# Changes to a nanobody designed against TsaE

The starting design was a 119-residue nanobody, modelled against the N-terminal region and nearby strands and helices of TsaE, a tRNA threonylcarbamoyladenosine biosynthesis protein from Gammaproteobacteria. All structures and outcomes here were computed, not measured in a lab.

Target sequence: MNVLKIETTSESSLYDFGKMLSEYLLPNMTVFLKGDLGAGKTTLSRGVLHGKGHEGKVKSPTYNILENYNFDNFIIYHFDLYRVKDLEELEFMGFRDYFHKDSICLIEWPEIAMNILHEPDLVIDINFKNDNRVLYITSKSKELLSTLTQKIANEN

Starting design: QWQLVESGGGLVQAGGSLRLSCTASGFTISTNDLGWYRQTAGNEREWVAFIDDDGVALYADSVKGRFTISRDNAKNTVYLQMNSLKPEDTAVYYCAATVGINTGEADYWGQGTPVTVSS

The predicted pose of the binder on its target:
Amino acid sequence: MNVLKIETTSESSLYDFGKMLSEYLLPNMTVFLKGDLGAGKTTLSRGVLHGKGHEGKVKSPTYNILENYNFDNFIIYHFDLYRVKDLEELEFMGFRDYFHKDSICLIEWPEIAMNILHEPDLVIDINFKNDNRVLYITSKSKELLSTLTQKIANEN
Amino acid sequence: QWQLVESGGGLVQAGGSLRLSCTASGFTISTNDLGWYRQTAGNEREWVAFIDDDGVALYADSVKGRFTISRDNAKNTVYLQMNSLKPEDTAVYYCAATVGINTGEADYWGQGTPVTVSS
């Protein structure tokens, strides 16, 4: 399993990466989005949601923890765990029930939940580099990571 | 000639520690992304750890908390500190270097250093 490193130059580049990524996200997948405040986790999530066909605004669900997006054959659950204080709050909302064969889960600030979840299909760590961003991408699937690597190489 | 040469492998008891070193010659590592991989007989190479030119480190889940990758650009060397070793860590360990960004593949490979963890 390799690490895919991608340098982006703008907020629109993160959005476009999210739209491209959406083509490879399938139901039953979980994506962890890591990075400091303002790194671009929600911009990338918006790209994914728009790439799957959602046409509205996308905001981080920081206060509500969760926002649902319904599509014809699947649902996307967009989580933001930044303000979650402990695992009991997650258990109270039935957090584990959102991970199933018909869902894609996008989880911003996943750190508090990492010990109670199965290994995600994709981890995207967004770091600042001056005015740009560097994405470090890992996956439990060698096939997914290889496919993403080839797609990015072909478009550059 | 561009080379990566690993050292520090050997036989160790479970629970023990080893420090692997990988020294580059013919090129400088300061602008390269570096990684450690391992391989058992009959299997594909498995990624273990990654460190980029800015010092950002990432680890495979199987080694998180036990292994630490580091670099010393002045010595043209990358290290893998392996603690709390388990028999399943037994493998030939390879270091690797990548010269570009946006790639998932290494451009240079070392020859490998064997590590055996006995129970």
């Amino acid at each position: 399993m390799n690490v895919l490193k991608i340098e982006t130059t703008s907020e629109s580049s993160l959005y476009d990466f999210g739209k491209m990524l959406s083509e490879y996200l399938l139901p039953n997948m979980t994506v962890f989005l890591k990075g400091d405040l303002g790194a671009g986790k929600t911009t990338l999530s918006r790209g994914v949601l728009h790439g799957k066909g959602h046409e509205g605004k996308v905001k981080s669900p920081t206060y509500n923890i969760l926002e649902n997006y319904n599509f014809d054959n699947f649902i996307i659950y967009h989580f933001d765990l930044y303000r979650v204080k402990d695992l009991e709050e997650l258990e109270f909302m039935g957090f584990r029930d959102y991970f199933h064969k018909d869902s894609i889960c996008l989880i911003e600030w996943p750190e508090i939940a990492m010990n109670i979840l199965h290994e995600p299909d994709l981890v995207i760590d967004i770091n600042f580099k001056n005015d740009n961003r560097v994405l470090y991408i890992t996956s439990k699937s060698k096939e997914l990571l290889s496919t993403l690597t080839q797609k990015i190489a072909n478009e550059n | 000639q561009w080379q990566l040469v690993e050292s520090g492998g050997g036989l160790v008891q479970a629970g023990g520690s080893l420090r692997l070193s990988c020294t580059a010659s013919g090129f400088t590592i300061s602008t390269n992304d570096l990684g450690w991989y391992r391989q058992t007989a009959g299997n594909e190479r498995e990624w273990v750890a990654f460190i980029d030119d800015d010092g950002v480190a990432l680890y495979a889940d199987s080694v998180k908390g036990r292994f630490t990758i580091s670099r010393d650009n002045a010595k043209n060397t990358v290290y893998l500190q392996m603690n709390s070793l388990k028999p399943e860590d037994t493998a030939v360990y390879y270091c690797a270097a990548t010269v570009g960004i946006n790639t998932g593949e290494a451009d240079y490979w070392g020859q490998g250093t064997p590590v055996t963890v006995s129970s």

Numbering is sequential along each chain, not by an antibody scheme. The binder's W47, F50, V56 and L58 covered a patch around target V3 and Y136, while its D33, D52 and D53 formed salt bridges with target K5. In CDR3, N102 hydrogen-bonded to that lysine, backbone to backbone, and lay against target I6 and I152.

## Trial 1: I101G and N102R

For predicted binding to the target, I101G with N102R was about neutral. I101 had only grazed target K5 and E7, and neither new CDR3 residue held a steady contact. Losing the interactions of N102 cost surprisingly little. The starting design remained the current lead.

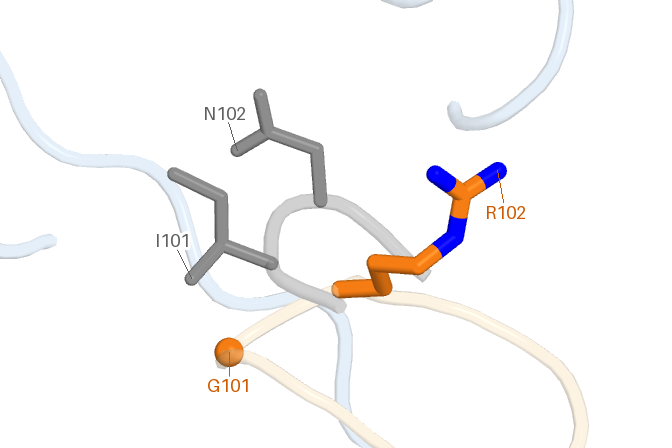
I101G and N102R, with the old binder laid onto the new pose, old side chains gray and new ones orange; target residues, blue elsewhere, are too distant to appear. These views use one predicted model apiece and draw its polar contacts as dashes; a bond that most other predictions lack is treated as absent in the text.

## Trial 2: F50V and V56M

On this prediction, F50V with V56M would make binding much weaker. Both original CDR2 residues had rested on target Y136, with F50 also covering V3. The variant could not be placed reliably. Removing the aromatic ring may have hollowed out this patch, though the changes were not tested separately.

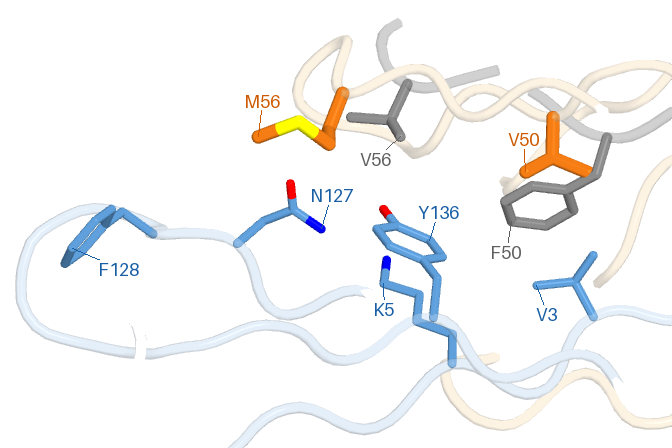
F50V and V56M near target V3, K5 and Y136.

## Trial 3: D52L and N102P

D52L with N102P left the nanobody a far weaker predicted binder, without a dependable pose. Leucine cannot reproduce D52's salt bridge to target K5 or its hydrogen bond to Y136. Proline lacks a backbone NH and might disrupt pairing with target K5. Either change could have been responsible.

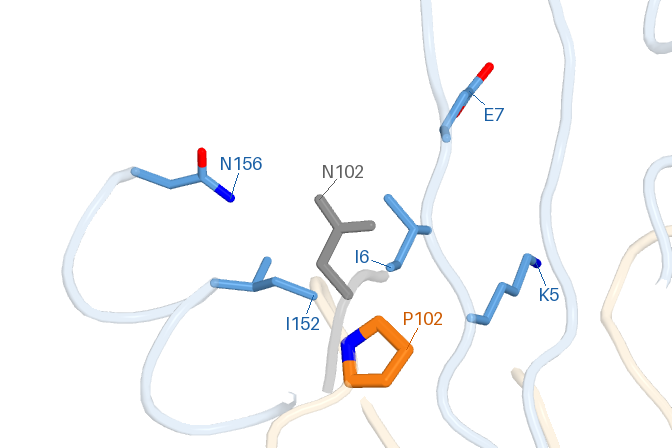
N102P laid onto the earlier pose, near target K5, I6 and I152.

## Trial 4: I101Y

Against the current lead, I101Y ranked about equally for predicted binding. Isoleucine had brushed target K5 and E7, whereas tyrosine found no steady partner, and binder N102 slipped off target I6. The change was not kept.

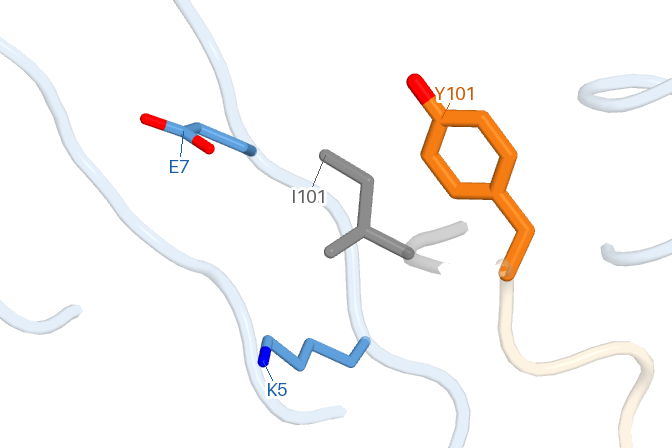
I101Y beside target K5 and E7.

## Trial 5: V99P and N102Y

For modelled binding, V99P with N102Y was roughly neutral, and the pair was dropped. CDR3 position 99 had no stable target contact before or after. Y102 still leaned on target I152 but gave up I6 and the backbone bond to K5.

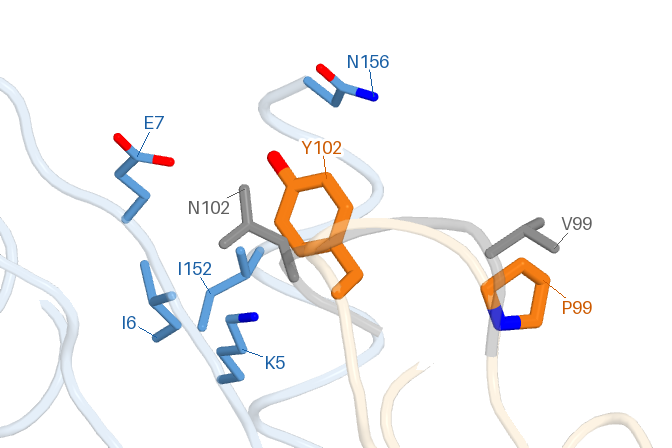
V99P and N102Y with target K5, I6 and I152.

## Trial 6: F50N and E105D

F50N with E105D was predicted to make binding much weaker, and no reliable pose emerged. E105 in CDR3 had only skimmed target N2, so the likelier cause was putting a small polar amide where F50 had covered target V3 and Y136.

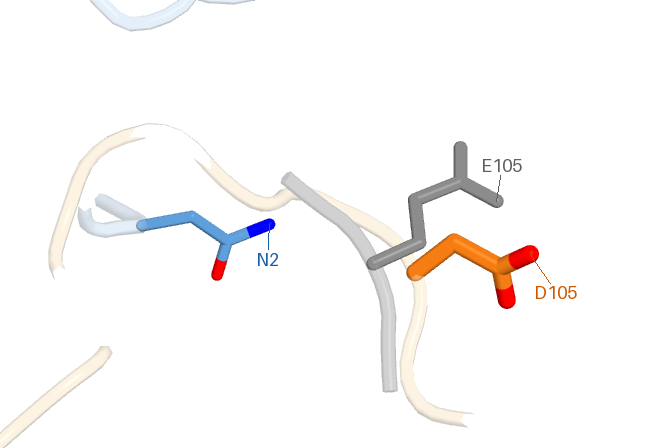
E105D laid onto the earlier pose, beside target N2.

## Trial 7: N102I and T103S

N102I with T103S left predicted binding about as good, and neither was kept. I102 retained only the contact with target I152, while S103, like threonine, was marginal. Binder F50 and G104 gained contacts with target M1, perhaps offsetting the lost backbone bond to K5.

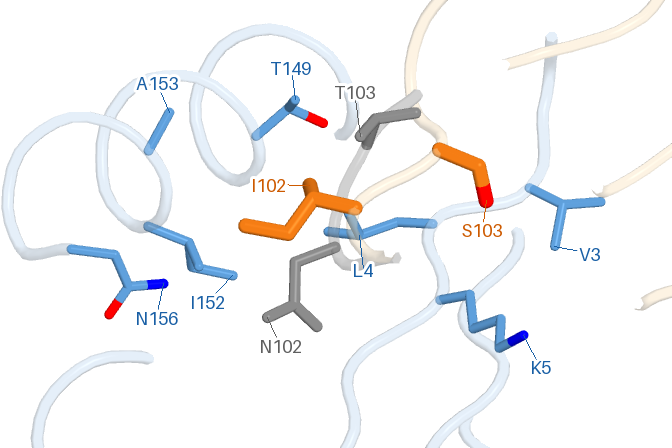
N102I and T103S near target L4, K5 and I152.

## Trial 8: G104I

Compared with the current lead, G104I ranked higher for predicted binding and was carried forward. Glycine had offered a backbone hydrogen bond to target N2. Isoleucine instead paired with the backbone of target M1 and nestled against L4, L145 and S146, probably filling a largely hydrophobic space between strand and helix. Binder F50 and T98 also picked up target M1, while N102 lost target I6.

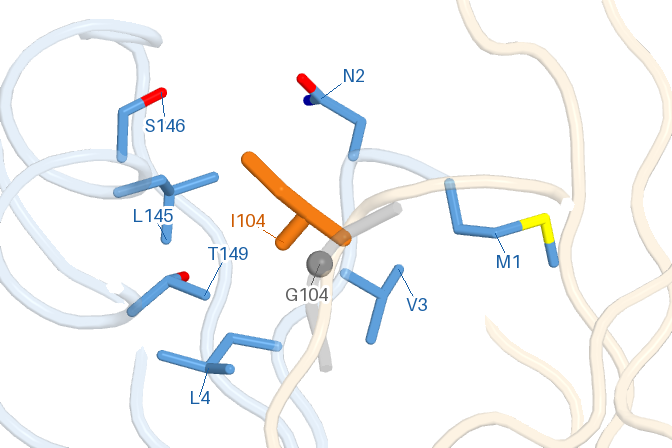
G104I among target M1, L4, L145 and S146.

## Trial 9: L58F

For computed binding, L58F was essentially neutral and was not adopted. The ring kept this CDR2 position's contacts with target V3 and Y136 and added D125, while framework W47 traded target T138 for M1. The longer reach brought no evident benefit.

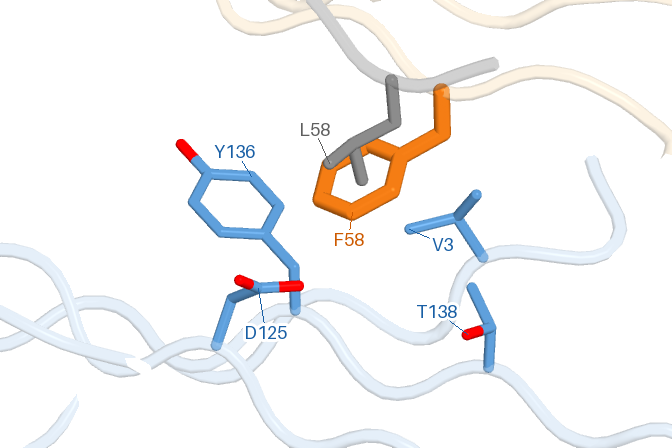
L58F with target V3, D125, Y136 and T138.

## Trial 10: L34P

On this prediction, L34P would make binding weaker. L34 in CDR1 had only glanced off target M1, and proline made no steady contact. Binder T98 lost target M1, although D54 gained packing with target K129. Proline may have distorted the backbone supporting the binding loops.

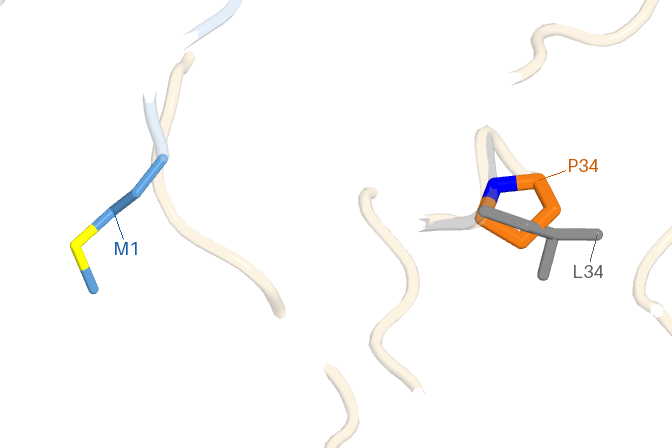
L34P near target M1.

## Trial 11: G35I and D52Y

G35I with D52Y left a far weaker binder in the prediction, with no trustworthy placement. Tyrosine removed a charge that had paired with target K5, and isoleucine added bulk where G35 had lain just within reach of target M1. Lost charge pairing and crowding were both plausible causes.

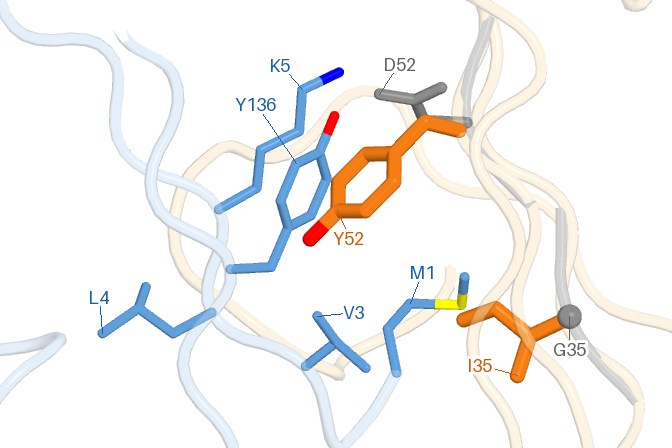
G35I and D52Y laid onto the earlier pose, near target M1, K5 and Y136.

## Trial 12: I101Y

Benchmarked against the current lead, I101Y ranked higher for predicted binding and was kept. In this background, I101 already lay along target K5, I6 and E7. Tyrosine preserved those contacts, reached target V134 and hydrogen-bonded to K129. The same change had been neutral in trial 4, suggesting that G104I had positioned CDR3 where the longer side chain could be useful.

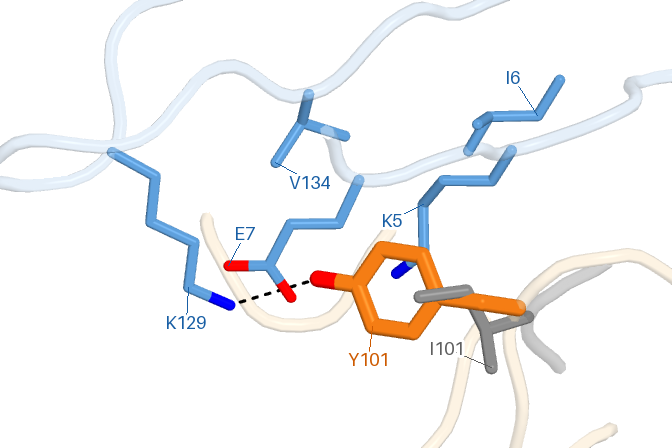
I101Y with target K5, I6, E7, K129 and V134.

## Trial 13: N32K and V99P

For predicted binding, N32K with V99P was beneficial, and both joined the current lead. Neither position, in CDR1 and CDR3 respectively, touched the target steadily before or after. Binder I104 gained target T149, while A106 lost target M1. The contacts did not clearly explain the gain, and neither change could be credited alone.

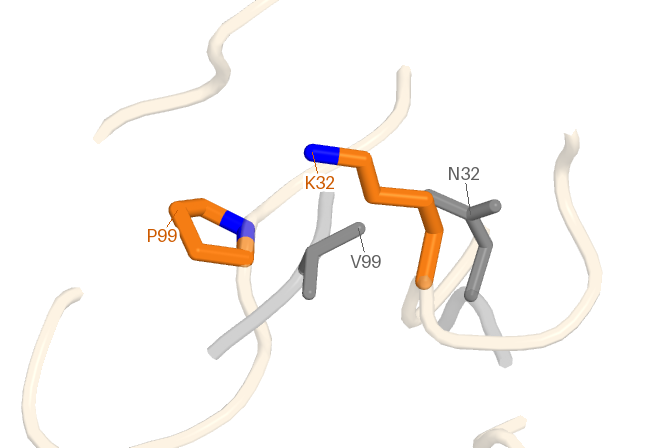
N32K and V99P, with no target residue close enough to show.

## Trial 14: Y101I and I104P

Y101I with I104P was expected to make binding much weaker. Position 101 kept only target K5, and position 104 only target T149. The hydrogen bonds to target K129 and M1 disappeared, along with the packing against L4 and L145, so both CDR3 anchors seemed to loosen together.

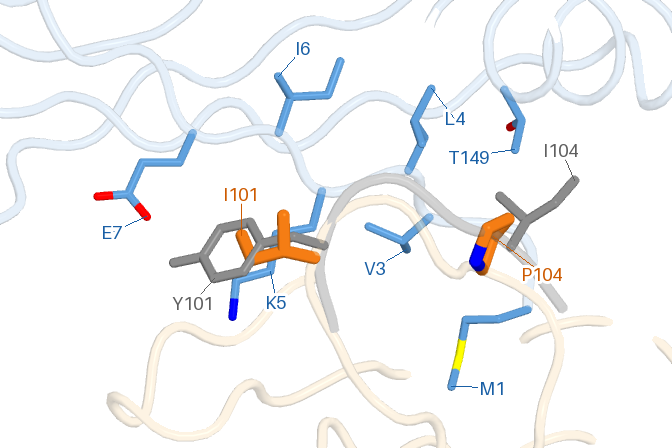
Y101I and I104P near target M1, L4, K5 and T149.

## Trial 15: T103F

T103F left the nanobody a much weaker predicted binder. Threonine had lightly touched target V3, L4 and T149, whereas phenylalanine merely grazed V3. Binder Y101 also came away from target K5, I6 and E7, suggesting that the bulky ring displaced the loop.

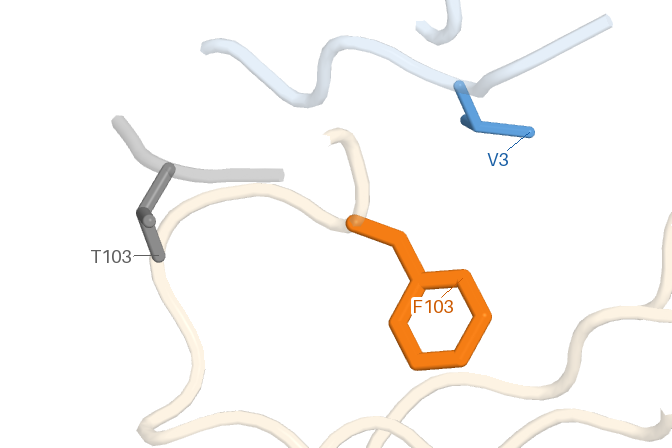
T103F near target V3, with the old binder laid onto the new pose.

## Trial 16: N102D and I104L

Against the current lead, N102D with I104L ranked far lower for predicted binding and gave no convincing pose. Aspartate may have put an unwelcome charge beside target I152, or leucine's different branching may have fitted poorly between target L4 and L145. The trial could not separate these explanations.

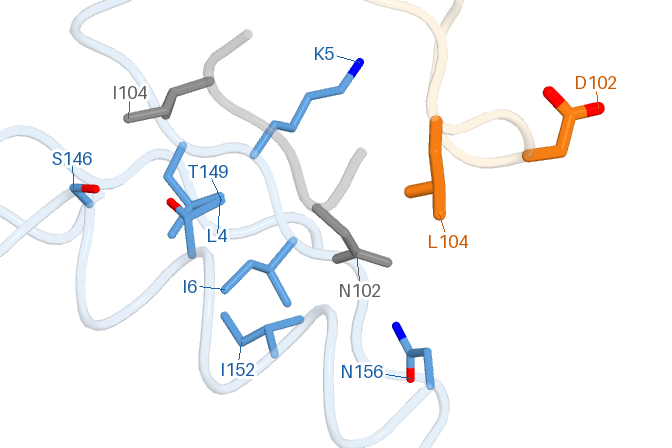
N102D and I104L laid onto the earlier pose, near target L4, K5, T149 and I152.

## Trial 17: L58Y

For modelled binding, L58Y was about neutral and was not retained. Leucine had contacted only target Y136 in the current lead. Tyrosine added target V3, T138 and a hydrogen bond to D125, but as with L58F, extra contacts brought no clear advantage.

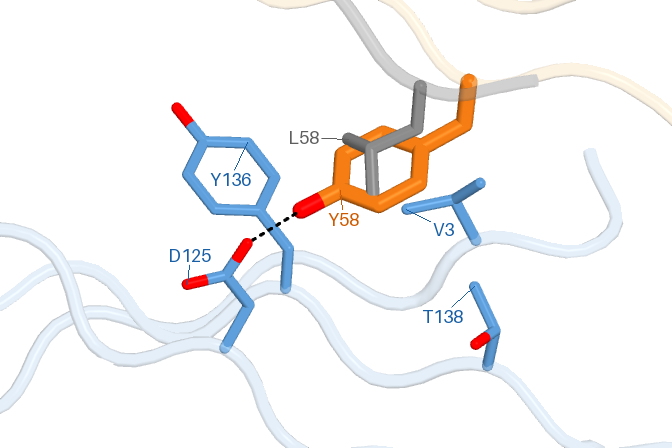
L58Y with target V3, D125, Y136 and T138.

## Trial 18: F50L

On this prediction, F50L would make binding far weaker. Leucine still met target V3 and Y136 but no longer reached M1, and binder I104 lost target T149. Consistent with the valine and asparagine variants, this single change suggested that the site needed the broad ring, with hydrophobicity alone insufficient.

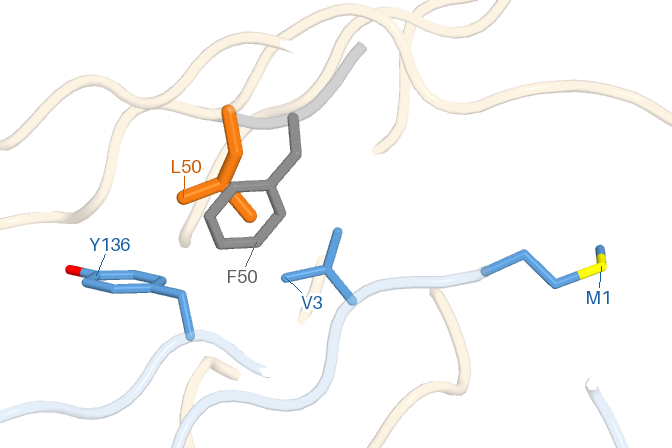
F50L with target M1, V3 and Y136.

## The final design

The best design carried N32K, V99P, I101Y and G104I. It ranked far above the start for predicted binding, with a confidently modelled interface.

Final sequence: QWQLVESGGGLVQAGGSLRLSCTASGFTISTKDLGWYRQTAGNEREWVAFIDDDGVALYADSVKGRFTISRDNAKNTVYLQMNSLKPEDTAVYYCAATPGYNTIEADYWGQGTPVTVSS

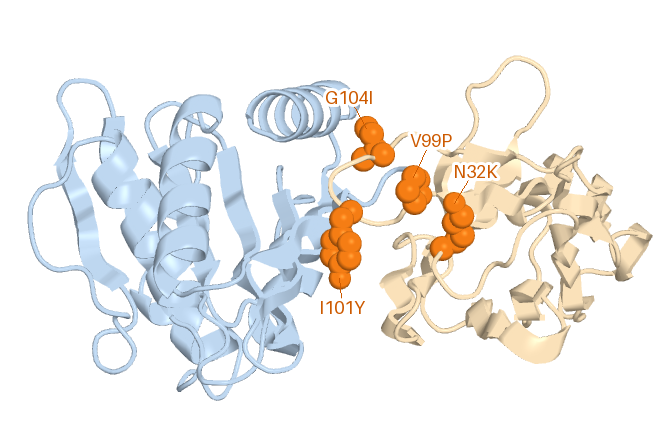
The final complex, with the target pale blue, the binder pale orange and side chains that differ from the start as orange spheres.

## What the predictions favored

The predictions favored isoleucine at binder position 104, against target L4, L145, S146 and T149. With that in place, they favored tyrosine at 101, lying along target K5 to E7 and hydrogen-bonding to K129. Binder K32 and P99 helped as a pair, apparently indirectly.

In CDR2, they favored phenylalanine at 50, over target M1, V3 and Y136. The best design also kept its acidic D33, D52 and D53 around target K5, although only D52 was varied, and never alone. Larger aromatics at binder position 58 were tolerated without benefit.

The binder changes to avoid were a smaller side chain at 50, a bulky ring at 103 and proline at 34. On the less direct evidence of paired changes, the predictions also argued against replacing D52 or I104.